Substitutions in a minibinder against YtxJ

The target was the bacillithiol system protein YtxJ.

Target sequence: MGFLDIFKTPRDIAKEEIVEVPWHVLGKMDQLDEIVEESKTKPIAIFKHSTRCGISRGVLKLLEKNYNLTDEQLKLYYLDLIQNRDISNEIASRFKVNHESPQMIVIKNGAVVHHDSHHSIEASHLEKFI

Starting binder sequence: SDRYKRLTIEAHEYFKKNPEKFRKEFGAEKIKTLSDFDYWIDNMSDDELETFLKRFEKYLKENQ

All structures and outcomes here were computed predictions, and none was confirmed by experiment.

1. The first candidate carried I9E/H12Y in binder helix 1, where Ile9 rested against target Gly54 and His12 against target Ile55 and His118. The pair gave a large predicted loss and was dropped. The binder could no longer be placed reliably. A charge facing Gly54 or a larger ring at position 12 could each have been responsible.

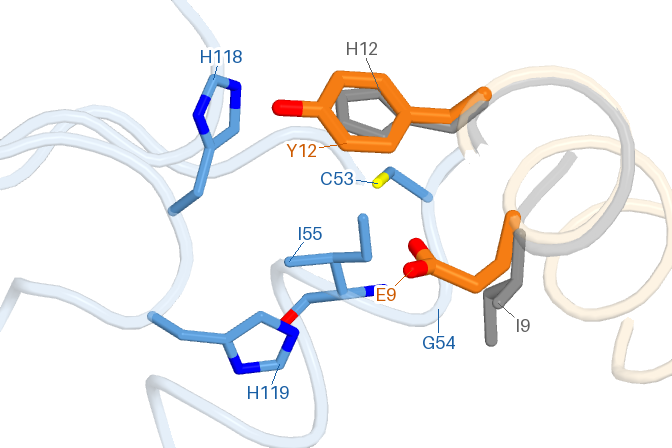
I9E/H12Y laid onto the parent's pose near target Gly54, Ile55 and His118, with old side chains in gray, new ones in orange and target residues in blue. Here and below, any dashes link polar atoms that lie close in one sampled model; the description keeps to bonds found in a majority of the models.

2. S35Y replaced a helix 3 serine that hydrogen-bonded to the backbone of target His99 and lay against Glu100. It was predicted to destabilize the complex severely, so the starting design remained the parent sequence. No dependable binding mode emerged, probably because tyrosine was too long to put its hydroxyl where that of serine had been.

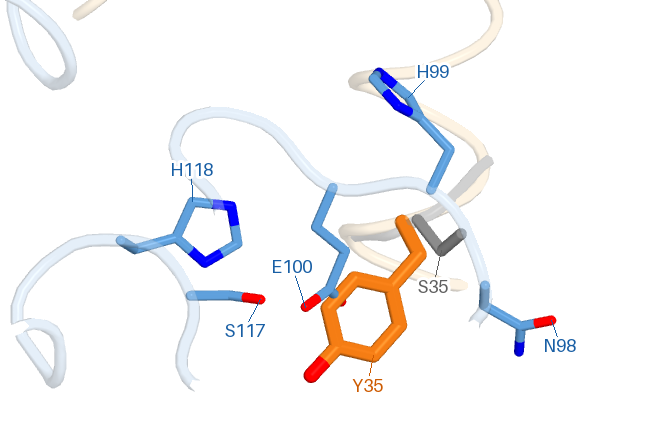
S35Y overlaid on the parent's pose beside target Asn98, His99, Glu100 and His118.

3. D2E/Y14F changed two helix 1 residues, neither in steady contact with the target. The result was a predicted gain, and this candidate became the parent sequence. Glu2 formed a salt bridge with target Arg57, while Phe14 still had no consistent partner. The extra methylene of glutamate plausibly brought the charge within reach of the arginine, although neither substitution was tried alone.

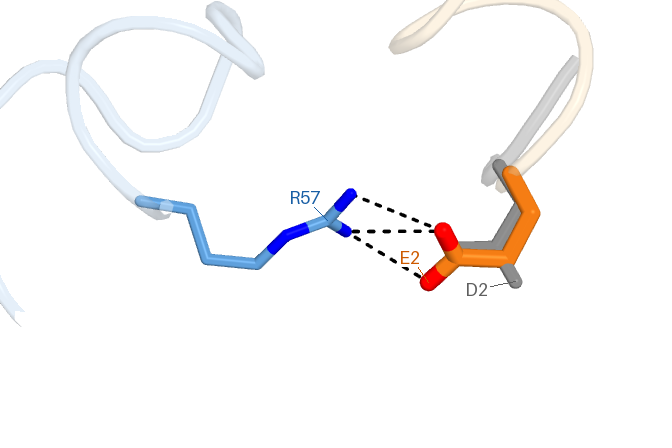
D2E shown with target Arg57.

4. In helix 4, D46W replaced the aspartate that formed a salt bridge with target Arg52. A large predicted loss followed, and Asp46 stayed. The model could not settle on a bound arrangement. Tryptophan removed the negative charge paired with the arginine, and its bulk may have added to the cost.

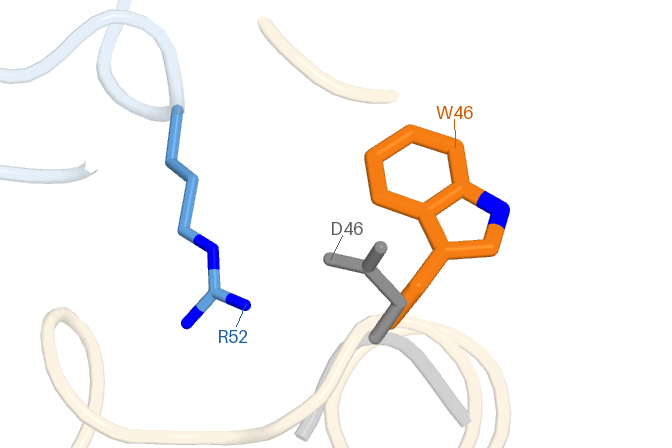
D46W superimposed on the parent's pose next to target Arg52.

5. I41F/L49F altered two neighbors of target Arg52: Ile41 in helix 3 hydrogen-bonded to it through the binder backbone, and Leu49 in helix 4 leaned against it. Predicted stability was essentially unchanged, and the parent sequence was kept. Both phenylalanines preserved those contacts. Elsewhere, the backbone of binder Met44 gained a hydrogen bond to target Arg85, while losses included the bond from binder Asp42 to target Ser50. These small rearrangements may have offset one another.

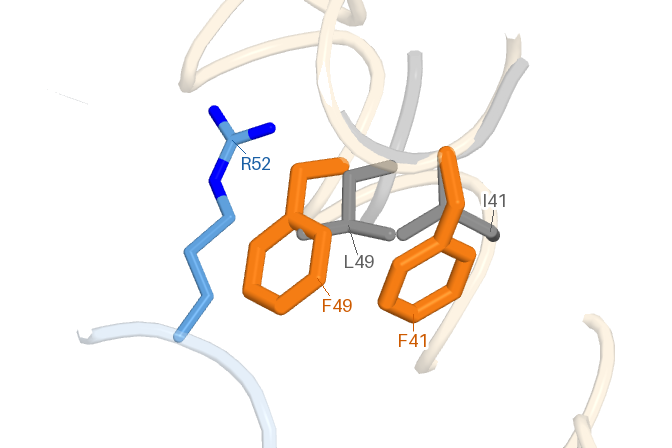
I41F/L49F shown with target Arg52.

6. S35Y was tried again, now in the parent sequence carrying Glu2 and Phe14. Binder Ser35 still bonded to the backbone of target His99 and touched Glu100. The predicted loss was again large, and the candidate was discarded. With no credible placement in either background, the likely explanation was a lack of room for a ring so close to the target loop.

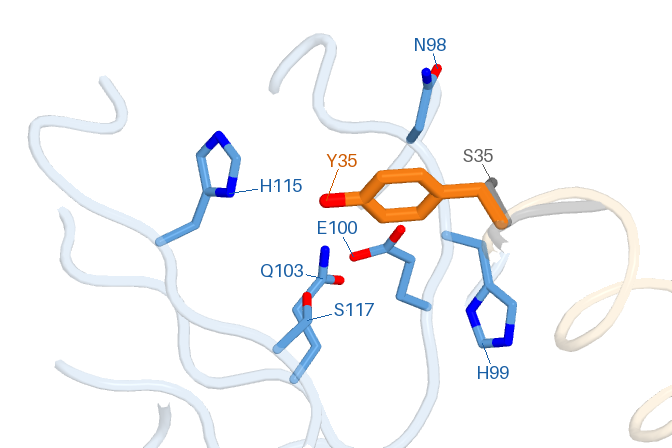
S35Y laid onto the parent's pose near target His99, Glu100, Gln103 and His115.

7. D38F changed a helix 3 aspartate that lay against target Glu100 and hydrogen-bonded to both His118 and the backbone of Ser101. The substitution was predicted to destabilize the complex greatly and was not retained. The binder's position became uncertain. A phenyl ring could accept neither hydrogen bond and was probably too bulky for this polar site.

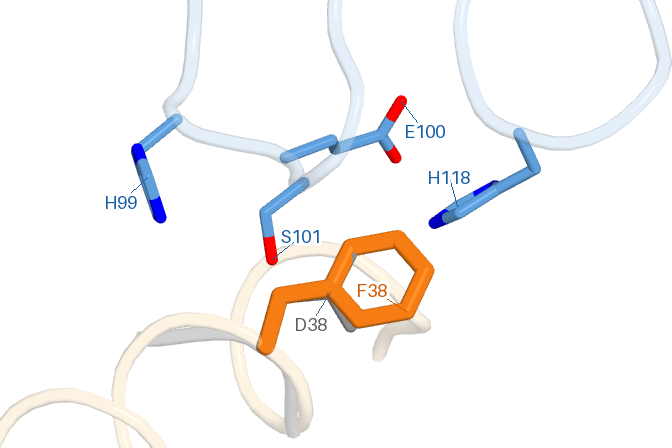
D38F overlaid on the parent's pose among target His99, Glu100, Ser101 and His118.

8. I9V removed one carbon from the helix 1 side chain that rested on target Gly54. It brought a predicted gain and was carried forward. Val9 touched both Gly54 and Ile55, suggesting that the smaller branched side chain fitted more closely against this target helix. The gain came even though binder His12 lost contact with target His118 and the backbone of binder Asp42 lost its hydrogen bond to target Arg52.

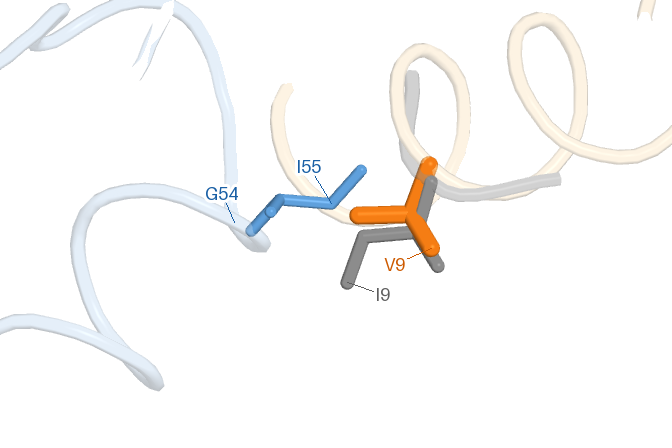
I9V shown with target Gly54 and Ile55.

9. S45L fell in the binder loop between helices 3 and 4, where Ser45 only grazed target Arg52. The candidate showed a large predicted loss and was set aside. No reliable complex was obtained, which so faint a contact did not explain. Serine just before a helix often caps it, so leucine may have disturbed the start of helix 4.

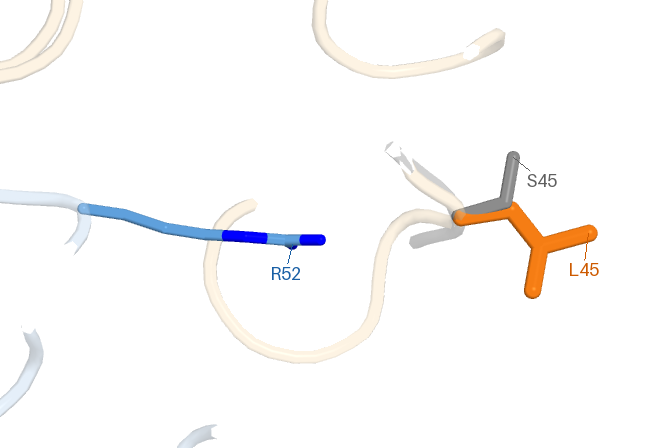
S45L placed on the parent's pose beside target Arg52.

10. K5Y replaced a helix 1 lysine that only brushed the target stretch from Thr51 to Gly54. It was predicted to stabilize the complex and joined the parent sequence. Tyr5 hydrogen-bonded to the backbone of target Thr51 and lay across Arg52, Cys53, Gly54 and Arg57. Binder Thr8 moved its hydrogen bond from the backbone of target Arg52 to that of Gly54, and binder His12 regained its contacts with target His118. The rigid ring probably covered this surface better than a flexible lysine, and losing a positive charge near two arginines may also have helped.

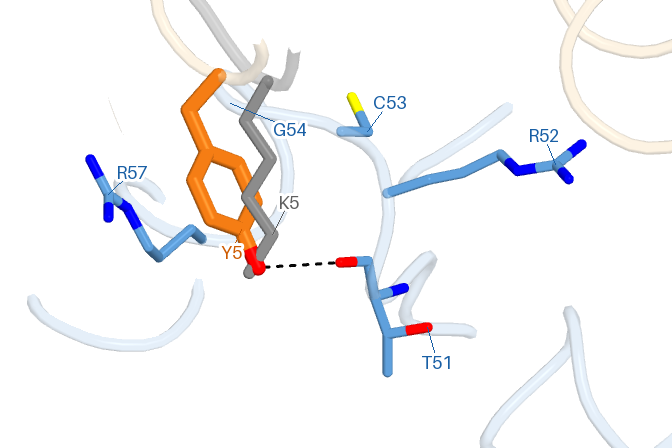
K5Y shown with target Thr51, Arg52, Cys53, Gly54 and Arg57.

11. E2L/L34D exchanged the helix 1 glutamate paired with target Arg57 and the helix 3 leucine resting on target His118. Together they produced a large predicted loss, and neither was kept. The model found no trustworthy binding mode. Leu2 could not form the salt bridge, and Asp34 put a charge in place of a nonpolar contact, but their shares of the loss could not be separated.

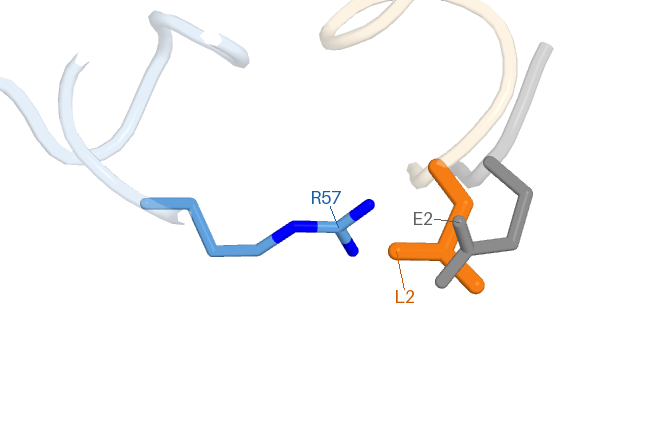
E2L laid onto the parent's pose near target Arg57.

12. Y5N/D38I changed binder Tyr5, which covered target Thr51 to Gly54 and Arg57, and binder Asp38, which touched target Glu100 and bonded to Ser101 and His118. The combination was predicted to destabilize the complex sharply, leaving the parent sequence in place. No bound arrangement was convincing. Asparagine lacked the ring's broad surface and isoleucine lacked hydrogen-bonding groups on its side chain, so either could have contributed.

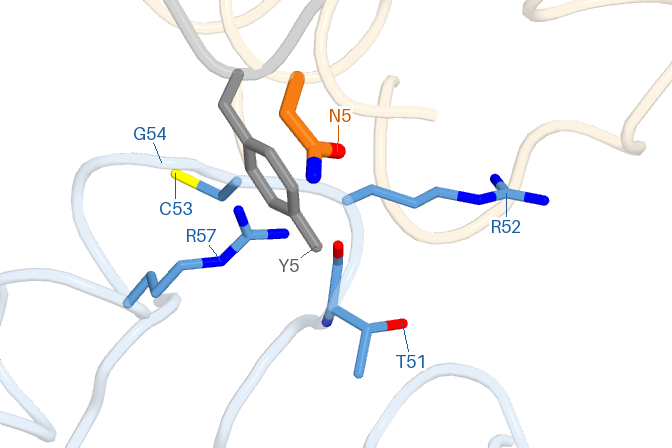
Y5N shown with target Thr51, Arg52, Cys53, Gly54 and Arg57.

13. D38E/I41Q, both in helix 3, lengthened the acid bonded to target Ser101 and His118 and replaced the isoleucine whose backbone bonded to target Arg52. The outcome was a predicted loss, and the pair was dropped. Glu38 and Gln41 kept those hydrogen bonds, but binder His12 parted from target His118 and binder Tyr39 from target His99. The longer acid may have held its partners at the expense of neighboring contacts.

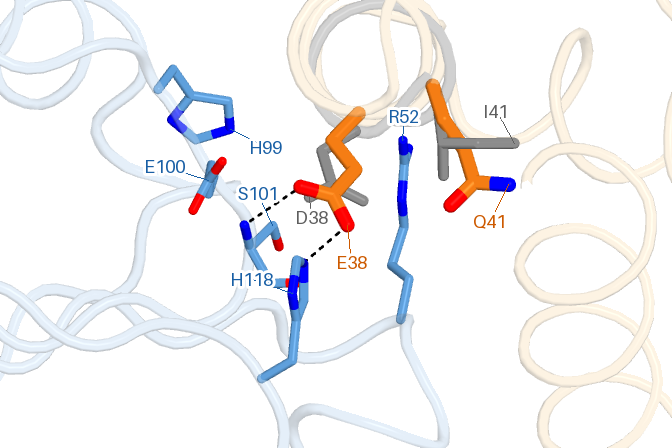
D38E/I41Q shown with target Arg52, His99, Glu100, Ser101 and His118.

14. Y5H put a smaller ring in place of the tyrosine that bonded to the backbone of target Thr51 and covered Arg52, Cys53, Gly54 and Arg57. A predicted loss kept Tyr5 in the parent sequence. His5 preserved the Thr51 bond and added one to Arg57, but no longer lay against Arg52 or Cys53. Surface coverage appeared to matter more here than an extra polar contact.

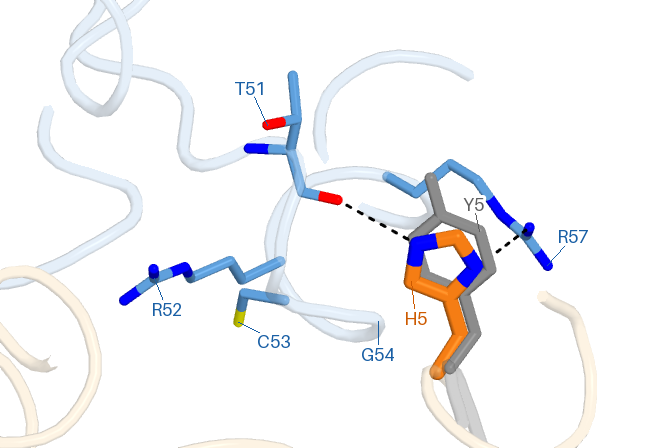
Y5H shown with target Thr51, Arg52, Cys53, Gly54 and Arg57.

15. T8Q/D38T replaced the helix 1 threonine bonded to the backbone of target Gly54, along with the aspartate contacting target Glu100, Ser101 and His118. The predicted loss was large, and the candidate was rejected. The binder shifted on the target. Gln8 bonded to the backbones of target Arg52 and Gly54, but Thr38 held only Ser101, and binder Val9 lifted away from target Gly54 and Ile55. Threonine may have been unable to bridge to His118, or glutamine may have pushed helix 1 outward.

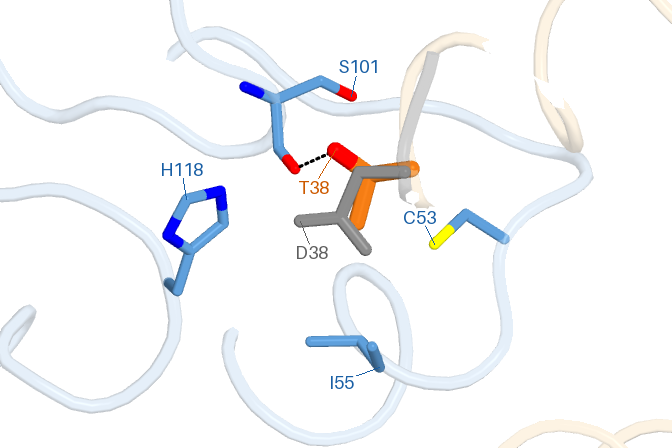
D38T with the parent binder laid onto the candidate's pose, near target Cys53, Ile55, Ser101 and His118.

16. D46T placed a small neutral residue at the helix 4 position that formed a salt bridge with target Arg52. It was predicted to destabilize the complex and was not adopted. Thr46 made only glancing contact with Arg52, and binder Asp42 lost its contacts with target Arg52 and Ile82. Since both threonine and tryptophan fared worse than aspartate, the charge probably mattered, with bulk perhaps explaining the heavier penalty for tryptophan.

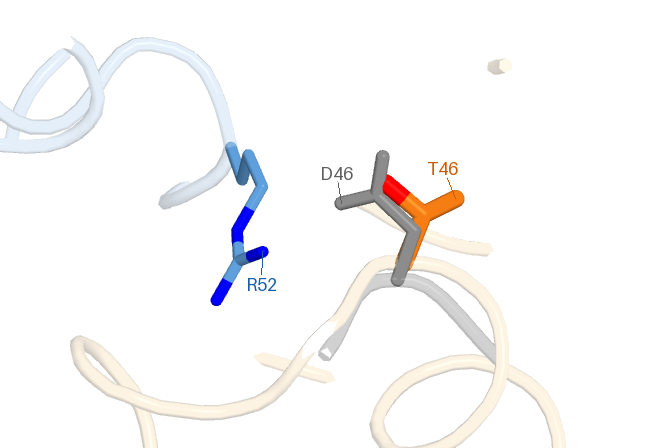
D46T shown with target Arg52.

17. D38E was next made alone, extending the side chain that touched target Glu100 and bonded to Ser101 and His118. This gave a large predicted loss, so Asp38 remained. Glu38 kept both hydrogen bonds but brought its charge close to that of Glu100, which likely caused repulsion. Binder His12 and Tyr39 again lost their contacts with target His118 and His99, respectively. The milder loss in candidate 13 suggested that Gln41 had partly compensated, though its own contacts did not show how.

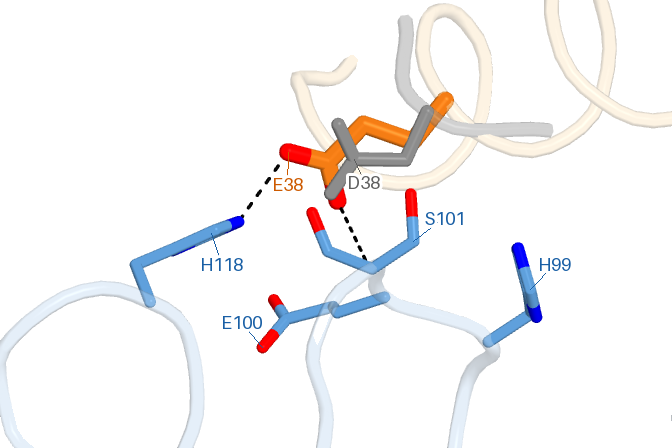
D38E shown with target His99, Glu100, Ser101 and His118.

18. D38S shortened the same binder residue, which linked target Ser101 and His118, and removed its charge. The substitution was predicted to destabilize the complex strongly and was left out. No well-defined binding mode remained. A single hydroxyl presumably could not span the two partners as the carboxylate had.

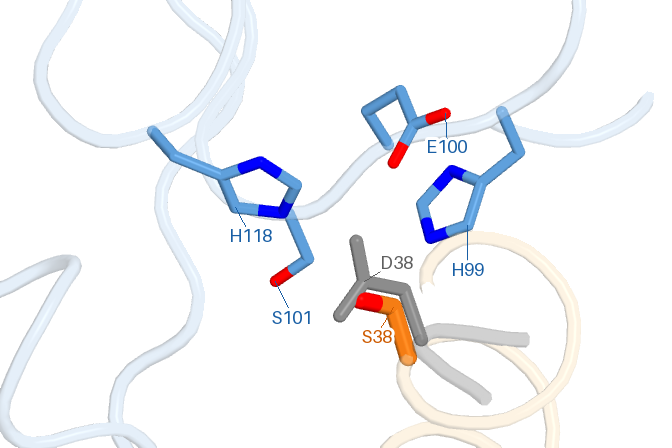
D38S shown with target His99, Glu100, Ser101 and His118.

19. M44E changed a binder loop residue whose backbone hydrogen-bonded to target Arg52. The predicted effect was neutral, and Met44 was retained. Glu44 made the same backbone bond and formed no salt bridge with the arginine, while binder Asp38 sat less closely against target Ser101. The side chain probably mattered little because the contact ran through the main chain.

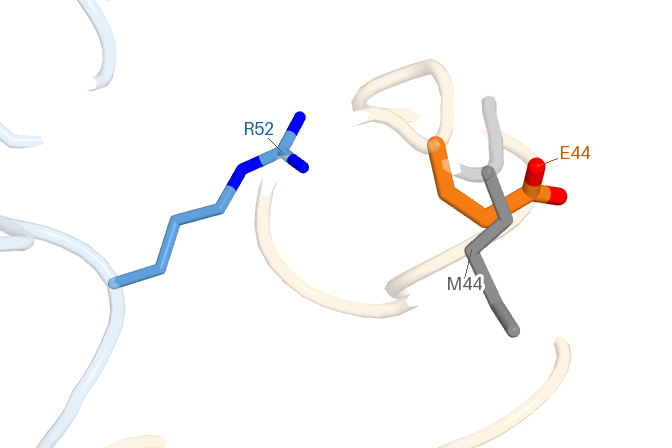
M44E shown with target Arg52.

The best design was candidate 10, which carried D2E/K5Y/I9V/Y14F. It showed a large predicted gain over the start, and its interface was modelled with confidence.

Final binder sequence: SERYYRLTVEAHEFFKKNPEKFRKEFGAEKIKTLSDFDYWIDNMSDDELETFLKRFEKYLKENQ

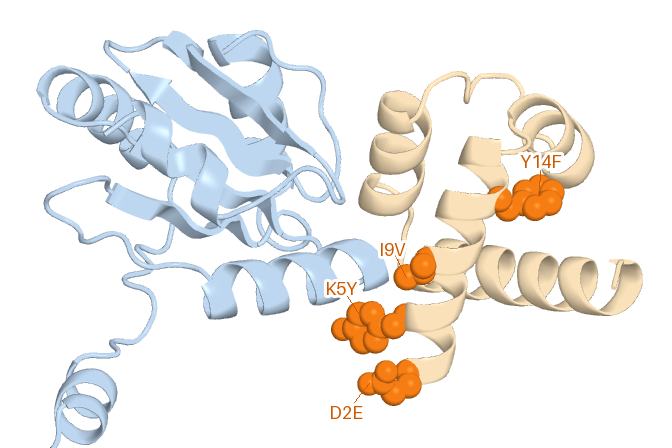
The whole final complex, with the target in pale blue, the binder in pale orange and the side chains that differ from the start as orange spheres.

Against YtxJ, the predictions favored short polar side chains on binder helix 3, facing the target loop from His99 to Ser101. Asp38 bridged target Ser101 and His118, and every candidate that replaced it fared worse, even with glutamate. Position 35 favored serine over a bulky ring. Binder Asp42 hydrogen-bonded to target Ser50, His99 and Ser101, and binder Tyr39 lay against His99, but neither was varied. Binder His12 and Leu34 flanked target His118 and were changed only in paired substitutions, leaving their individual weight uncertain.

On helix 1, the predictions favored a broad aromatic residue able to hydrogen-bond at position 5, with tyrosine ahead of histidine and lysine, and a compact nonpolar valine at position 9 against target Gly54 and Ile55. A glutamate at position 2, long enough to reach target Arg57, probably helped. Target Arg52 was best met by the negative charge of binder Asp46, together with backbone hydrogen bonds from positions 41 and 44, where side chains appeared freer to vary. The models argued against bulk at positions 35, 38 and 46, a neutral residue at 46, leucine in place of loop Ser45, and a longer acid beside target Glu100.